How does a small helical protein grip a surface that mixes aromatic rings, charged side chains and backbone polar groups? Burying the rings can pay, but every polar group stripped of water needs a new partner. That is the problem posed by this site on a UspA domain-containing protein from Actinomycetes.

Target sequence: MTYVVGYSPHKDDACALSVAAQFARSDKDSVHAVTVVPQGWEVAAGSATDGDFTAWAQGQGEASAEEALTLLGADAGVPIAASWVTGRSVPAALLEQVEALDADMIVVGSGANGAPGRVAMTAKTDRLLHSSPVPVAIAPRGYAAEPGSRFTRVTVGFRDDDATWHLLQRVADICRRTGASLRLVTVALDRPPMYTAAVSGAEDLVREQWRRQASAAQDEAVEHLVDAGFARDEVETVLARGATWVEALDSVEWHSGDVLVVGSSSTHLLTQVFLGSSAAKIVRASPVPVVVVP

Starting minibinder, 81 residues: SWKFLKMLLRELLRRARETPLSQFNVMEFAEEAENLESVGLGMAEKSDDKRSIREVADLLRQVYEVIERKARQLEAEAAAQ

This is the structural model for those sequences.
């Protein structure tokens, strides 16, 4: 099995190669970097049958694949490959490679205009999240794993619903196979005050009720994991609050080797445009590599 | 060469301007722009042709401005439903 990396010919995508190599070291897999040269370039050029343009376009793909191998070879510790392909779009070509290589996951980088240390969604990534049959990992801008490292803790965005329980079981299997510890995170955003100080006590009661319900759901999940063979000290829980998703996730302690995992709704379709669900907002707020599981 | 990248960007800009709103796929145009931007960044790392870098950056800026303007117009039309 292998991790497919969507690699663009510039250094900001080195973070995707770093994440993929870390994941492959953790789960005894390989990395295959893929650069897509869109087929539409020949049509748009108007001189697409000219050998000069064709040679130039091929040269872009070849240079990118060579660069990816050079960057991976410095830090891989696993089997690596790189190639370039043509296709009608970057997401479609990457998904064809996933099928051809029987890949476990796609890994992509963040947009160059995003904040350093954060995930920044690109149009390619957004389209992949709506159509990928495999998990999609997104590296924060500028992310670099420690050389030779493995991921050490998987944090799962947890809510008490059927989709999240299925996600938790899949993540638990990964953690047992890789030796990574497991953490559950449940997020709530603070509302702006709607009333005078006289109603602030009611807000405190609602906040406390949420805390109790979230803690109880997390405790039930911990008991399930312990019954399935986890040591209790291998499972952590955290309740995260803040006025924004960034503030809430920043209130959580993150270490080197952390990965965030969230599920996409199994019933969602391509009805989302640019504005994401809660999962998409969590992804954009993540200070660590994030995996979106379909 | 820089001439091919500039040619591709000029064509993308023309198409983005000329495609009517009813046929304008924001995500597809954004993906095309991001692909060409990625190529331009890679070429800029290996070149000191400051004029071409500036011309490509200006073309990309114009492409993104058109895409953002039409995306806002589409959102406004959807809200007016």
């Amino acid at each position: 099995m292998t991790y497919v990396v969507g690699y663009s010919p510039h250094k900001d995508d080195a973070c995707a190669l770093s994440v993929a190599a870390q994941f492959a070291r953790s789960d005894k897999d390989s990395v295959h970097a893929v650069t897509v040269v869109p087929q539409g370039w020949e049509v748009a050029a108007g001189s697409a049958t000219d050998g000069d343009f064709t040679a130039w376009a091929q040269g872009q793909g070849e240079a990118s694949a060579e660069e990816a191998l050079t960057l991976l070879g410095a830090d891989a510790g696993v089997p690596i490959a790189a190639s370039w392909v043509t296709g009608r779009s970057v997401p479609a070509a990457l998904l064809e490679q996933v099928e051809a290589l029987d890949a476990d996951m796609i890994v992509v980088g963040s947009g160059a205009n995003g904040a350093p240390g954060r995930v920044a969604m690109t149009a390619k990534t957004d389209r992949l999240l709506h159509s990928s049959p495999v998990p999609v990992a997104i590296a924060p801008r500028g992310y670099a794993a420690e050389p030779g490292s493995r991921f050490t803790r998987v944090t799962v965005g947890f809510r008490d619903d059927d989709a999240t329980w299925h996600l938790l079981q899949r993540v638990a299997d990964i953690c047992r196979r890789t030796g990574a510890s497991l953490r559950l995170v449940t997020v709530a955003l603070d509302r702006p005050p709607m009333y005078t100080a006289a109603v602030s006590g009611a807000e405190d009661l609602v906040r406390e009720q949420w805390r109790r319900q979230a803690s109880a759901a997390q405790d039930e999940a911990v008991e399930h994991l312990v019954d399935a063979g986890f040591a209790r000290d291998e499972v952590e829980t955290v309740l995260a609050r803040g006025a924004t998703w960034v503030e809430a996730l920043d209130s959580v302690e993150w270490h080197s080797g952390d990965v965030l995992v969230v599920g996409s709704s199994s019933t969602h379709l391509l009805t989302q445009v640019f504005l994401g669900s809660s999962a998409a907002k969590i992804v954009r707020a993540s200070p660590v590599p994030v995996v979106v599981v379909p | 060469s820089w001439k091919f990248l500039k040619m591709l960007l000029r064509e993308l800009l023309r198409r983005a301007r000329e495609t009517p709103l009813s046929q304008f796929n924001v995500m597809e145009f954004a993906e095309e722009a991001e692909n060409l931007e990625s190529v331009g960044l890679g070429m800029a790392e290996k070149s000191d042709d400051k004029r071409s870098i500036r011309e490509v950056a200006d073309l990309l800026r114009q492409v993104y401005e058109v895409i953002e303007r039409k995306a806002r117009q589409l959102e406004a039309e959807a809200a007016a439903q």

All structures and outcomes here are a model's predictions, untested by experiment.

At the start, the binder's first helix lays F4, M7 and L8 against an aromatic patch formed by the target's W41, F53 and W56. Its second helix spans the target from R127 to H10. Each mutant is made from the running best and compared with it.

Q: V39, in the binder's second helix, rests against the target's W41, W56 and Q60. What does V39→T do?

A: It ranks far higher and becomes the running best. T39 touches the target's P38 and W56. Binder E31 moves its hydrogen bond from the backbone of target V90 to S89, and binder E34 gains one to the backbone of target K124. Swapping a methyl for a hydroxyl may let the helix seat better, although the hydroxyl shows no hydrogen bond to the target.

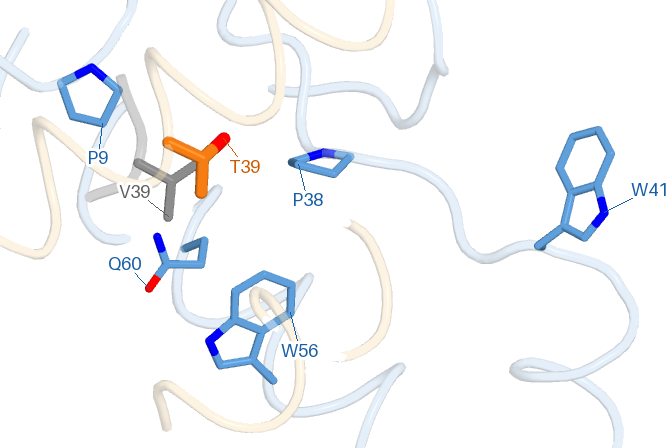
V39→T, with the old side chain gray, the new one orange, and target P9, P38, W41, W56 and Q60 blue. In every panel, a dashed line is a polar contact in that particular model; only those that persist from model to model count as bonds in the text.

Q: Binder E37, in the same helix, only grazes target N113. What follows from E37→P?

A: Predicted affinity falls sharply, and the model cannot place the binder reliably. Proline lacks the amide hydrogen that a helix needs, so it probably distorts this one.

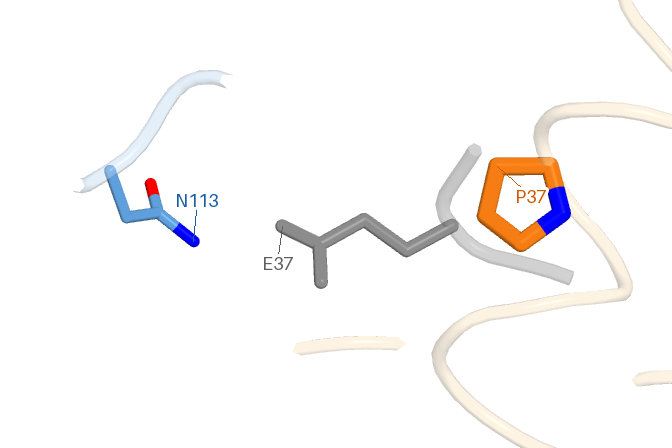
E37→P laid onto the earlier design's pose, beside target N113.

Q: Binder E31 forms a salt bridge with target R127, hydrogen-bonds to S89 and touches P91 and A123. How does the shorter acid of E31→D fare?

A: It ranks about the same, and E31 stays. D31 keeps the salt bridge and hydrogen-bonds to the backbone of target V90 instead. This spot seems to accept either length of acid.

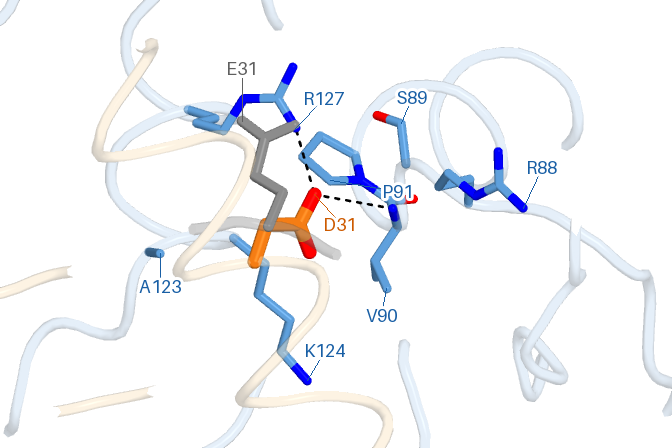
E31→D among target S89, V90, P91, K124 and R127.

Q: Binder N35, also in the second helix, hydrogen-bonds to the backbone of target G87 and R88 and leans on V90. What about N35→D?

A: By the model, this mutant is far less likely to bind, and no dependable pose emerges. Aspartate loses the amide's hydrogen-bond donor and brings a charge, which is probably costly to bury beside a valine.

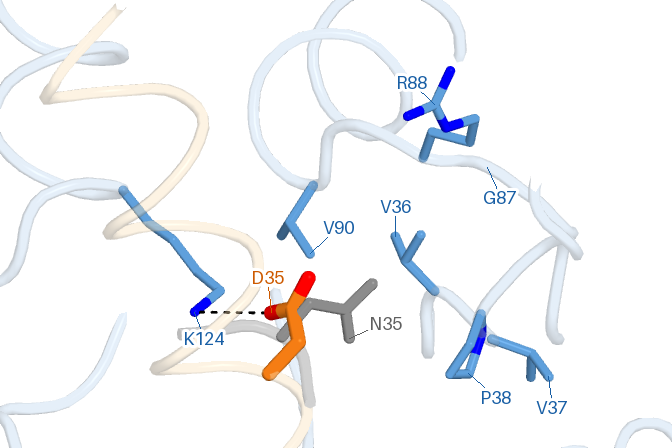
N35→D with target V36, P38, G87, R88 and V90.

Q: E11, in the binder's first helix, lies against target W41, while K46, in its second, makes a salt bridge with target E67. Where does E11→D/K46→M land?

A: It ranks far lower, with no trustworthy pose. Methionine cannot form the salt bridge, and aspartate may fall short of the tryptophan, but the two effects cannot be separated.

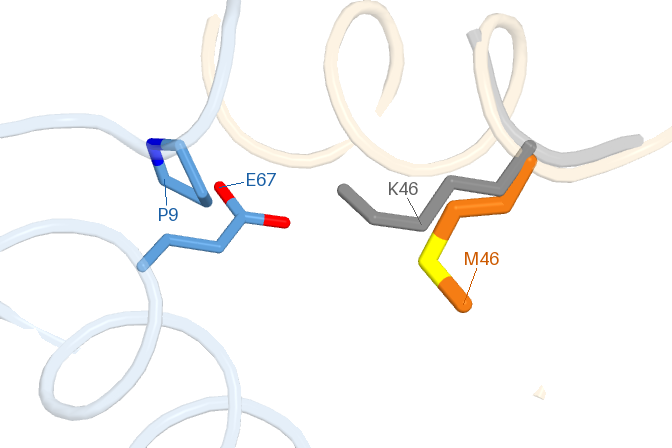
K46→M laid onto the earlier design's pose, with target P9 and E67.

Q: Binder E32, in the second helix, touches target R88, and binder D48 sits in a loop without lasting target contact. What comes of E32→F/D48→T?

A: Predicted affinity falls steeply. The binder shifts, neither new residue settles against the target, and binder N35 loses its hydrogen bond to target G87. Either mutation, or both, could be responsible.

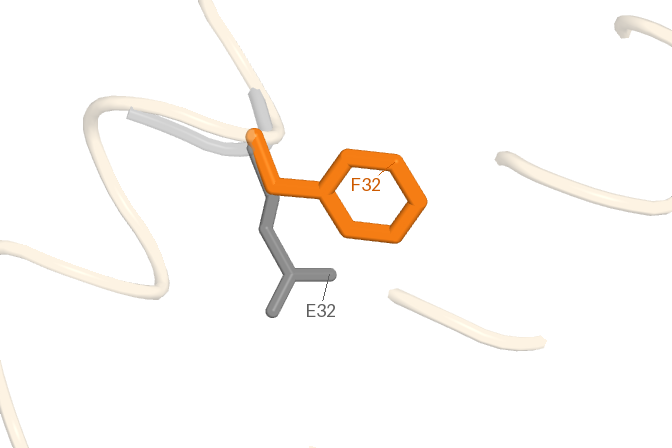
E32→F, with the old binder laid onto the new pose and no target residue near enough to draw.

Q: S1, at the binder's amino terminus, hydrogen-bonds through its backbone to target W56. What is the effect of S1→V?

A: It is expected to reduce affinity. The hydrogen bond disappears, and V1 merely brushes the tryptophan. Perhaps the branched side chain changes how the terminus lies.

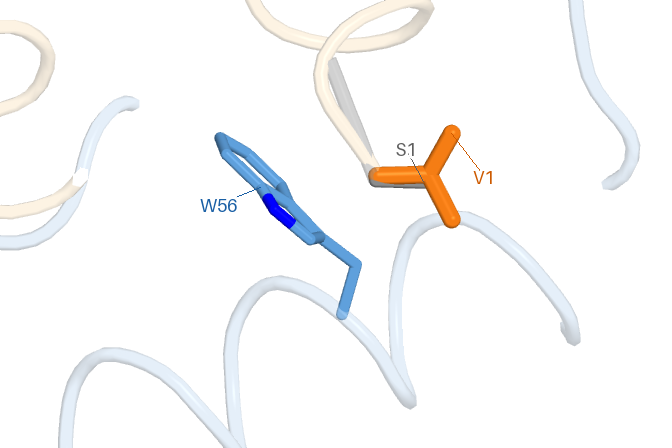
S1→V beside target W56.

Q: G42, in the binder's second helix, makes only faint contact with target P9 and H10. What happens with G42→F?

A: The mutant ranks far worse. The ring reaches the target's P9, A63 and S64, but binder T39 leaves target P38, and binder E45 leaves target H10. The added bulk probably pushes the helix out of its seat, so new contacts need not mean a better fit.

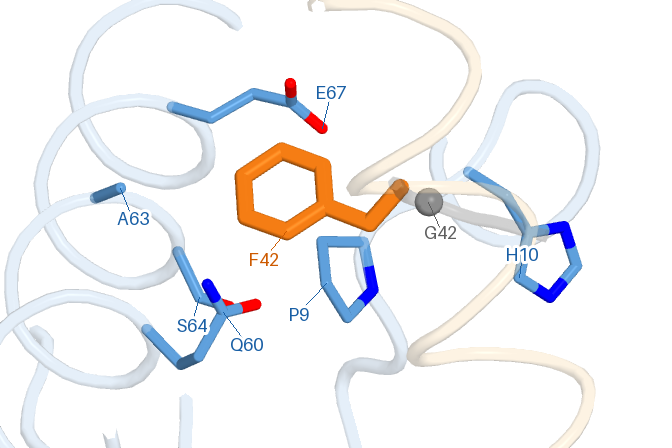
G42→F with target P9, H10, A63 and S64.

Q: Binder N35 still hydrogen-bonds to the backbone of target G87 and R88. How does N35→L compare?

A: Predicted affinity rises, and L35 joins T39 in the running best. Leucine nestles among the target's V36, P38, R88 and V90, and binder L8 now reaches target P38 too. This looks like a largely nonpolar pocket, where good filling outweighs the lost hydrogen bonds.

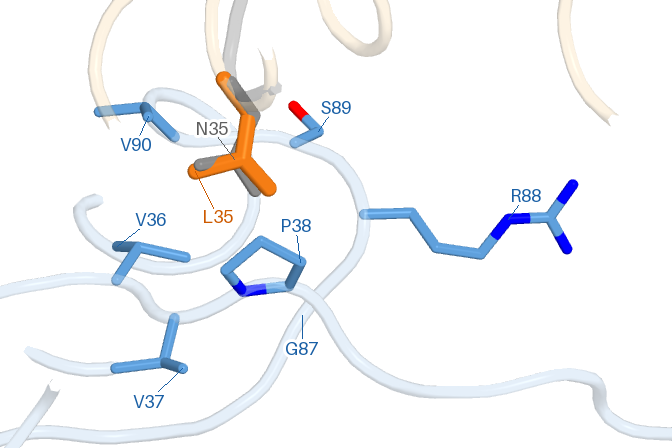
N35→L among target V36, P38, G87, R88 and V90.

Q: With binder L35 against target V36, P38, R88 and V90, what does L35→K do?

A: Binding becomes far less likely, by the model, which finds no convincing placement. Both charges have now fared badly here, suggesting that the pocket resists burying either. Target R88 may also repel lysine.

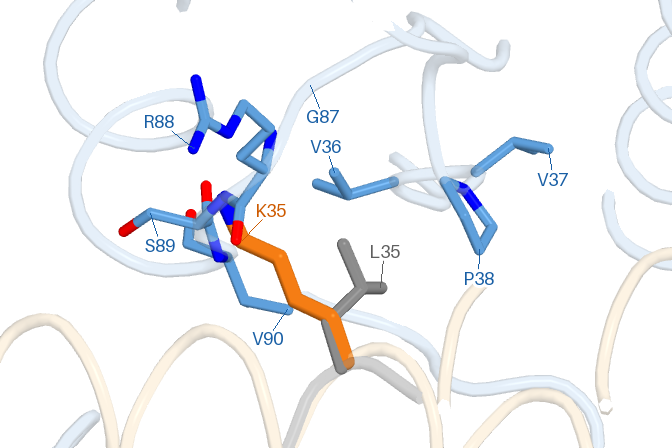
L35→K laid onto the earlier design's pose, with target V36, P38, R88 and V90.

Q: Binder E37 skims target N113. Binder E45, further along the helix, touches target H10 and K11, hydrogen-bonds to the K11 backbone and sits near the like-charged target E67. What about E37→Q/E45→S?

A: This pair ranks far lower. The pose moves, neither new residue holds a target contact, and the first helix loses contacts with target P38 and W41. Serine may be too short to replace E45, though E37→Q could share the blame.

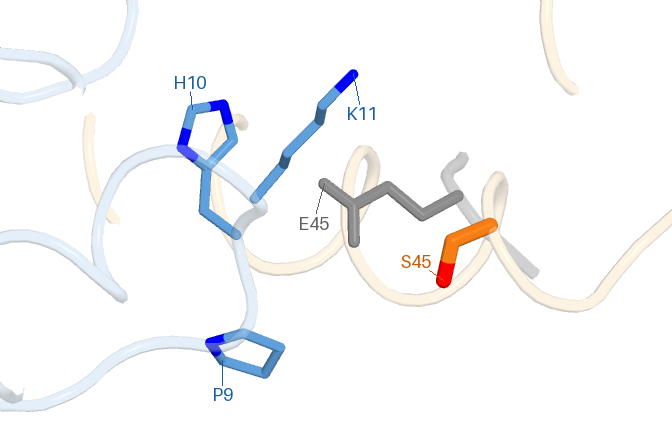
E45→S with target P9, H10 and K11.

Q: Binder E31 pairs with target R127 and hydrogen-bonds to target S89. How does E31→M fare?

A: It ranks worse. Methionine lies against the target's P91, A123, K124 and R127 but makes neither polar interaction. Since aspartate holds its own here, the carboxylate is probably what matters.

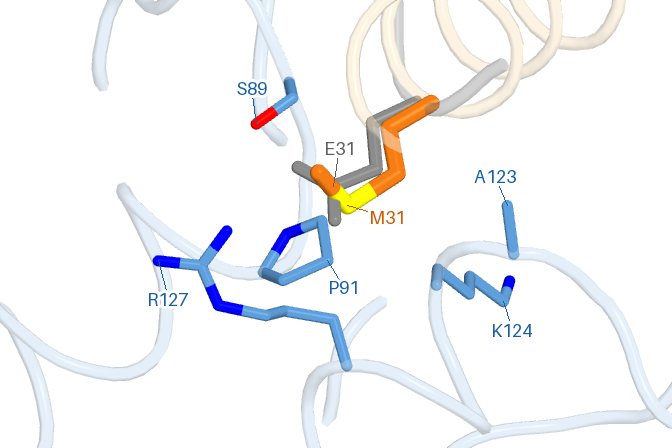
E31→M among target S89, P91, A123, K124 and R127.

Q: Take binder S1, bonded to target W56, together with binder E31, bonded to target S89 and R127. What does S1→V/E31→Y give?

A: A large fall in predicted affinity. Y31 touches the same target residues as the glutamate, without its salt bridge or hydrogen bond, and V1 again loses the bond to target W56. Both losses plausibly contribute, though tyrosine is not tried alone.

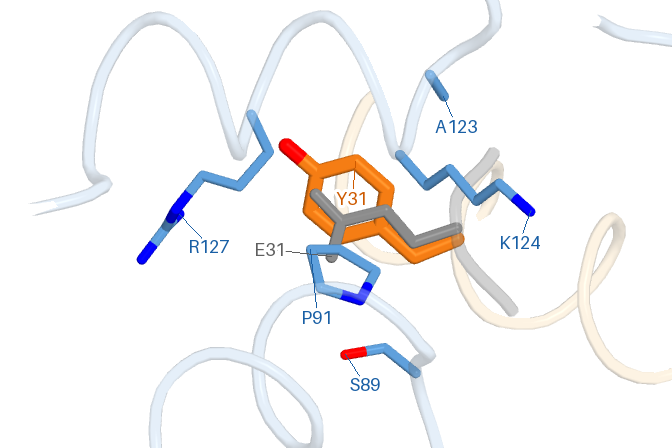
E31→Y with target S89, P91, A123 and R127.

Q: Binder T39 contacts target P38 and W56, and binder G42 hardly reaches target P9 and H10. Where does T39→V/G42→Y rank?

A: Far lower. V39 keeps only target W56, and Y42 meets target P9 and A63. Binder E31 and E34 lose their hydrogen bonds to target S89 and A123, respectively. Undoing the threonine and crowding position 42 probably both hurt, as the single mutants suggest.

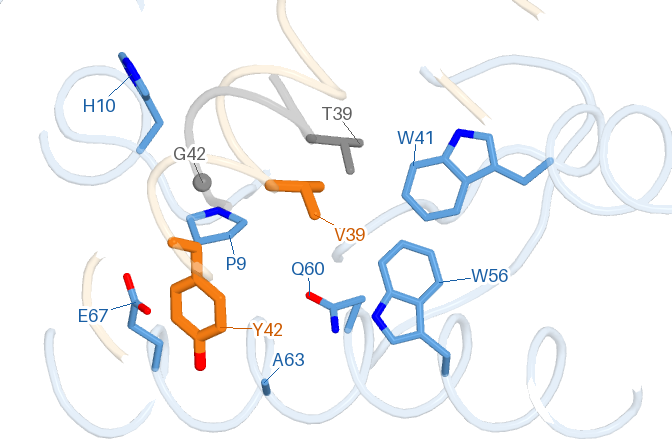
T39→V/G42→Y with target P9, H10, W41, W56 and A63.

Q: In the binder's second helix, M27 touches target A123 and D126, and E32 touches target R88. What follows from M27→Q/E32→F?

A: The mutant ranks higher and becomes the running best. Q27 rests on target R127. F32 fits against the target's P38, W41 and R88, with a backbone-to-backbone hydrogen bond to R88. Binder L12 gains contact with target W41, and binder R15 is no longer close to the like charge of target R88.

The ring may extend the nonpolar cluster around binder L35, but neither mutation can be credited alone. E32→F fares badly when accompanied by D48→T and N35, so its value may depend on the surrounding sequence, or D48→T may cause that earlier drop.

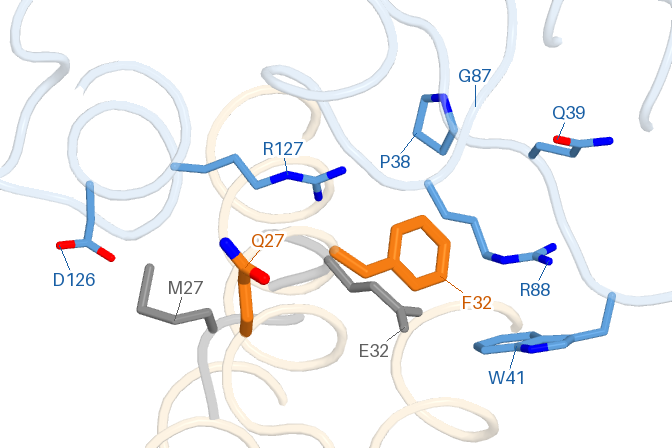
M27→Q/E32→F with target P38, W41, R88, D126 and R127.

The best design overall carries M27→Q/E32→F/N35→L/V39→T. It ranks far higher than the start, and the model is confident of its interface.

Final sequence: SWKFLKMLLRELLRRARETPLSQFNVQEFAEFAELLESTGLGMAEKSDDKRSIREVADLLRQVYEVIERKARQLEAEAAAQ

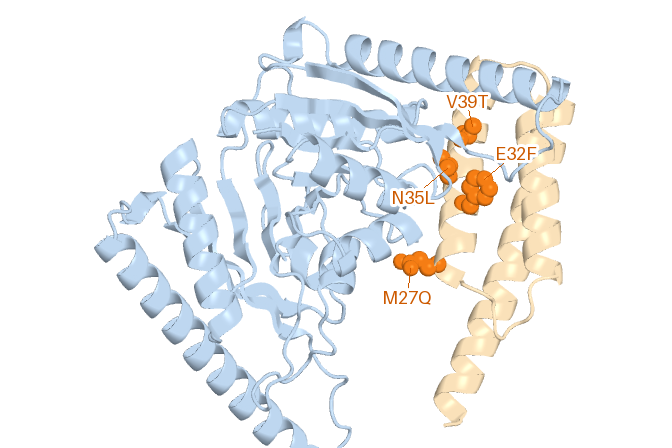
The whole final complex, with the target pale blue, the binder pale orange and the side chains that differ from the start as orange spheres.

What, then, does this target want from a binder? The predictions favor a nonpolar center with polar anchors around it. On the binder's second helix, that means leucine at 35 for the pocket lined by target V36, P38 and V90, and threonine over valine at 39. Phenylalanine at 32 is favored in that setting together with glutamine at 27. On the first helix, binder F4, M7, L8 and L12 cover the target's aromatic patch, though none is varied here.

For anchors, the predictions favor an acid at binder position 31, facing target R127, and serine over valine at position 1. Binder E34 and E45 hydrogen-bond to the target's backbone, and binder K46 pairs with target E67. These seem worth keeping, although no mutant isolates them. The predictions disfavor either charge at binder position 35, an aromatic ring in place of G42, proline at 37 and loss of the carboxylate at 31.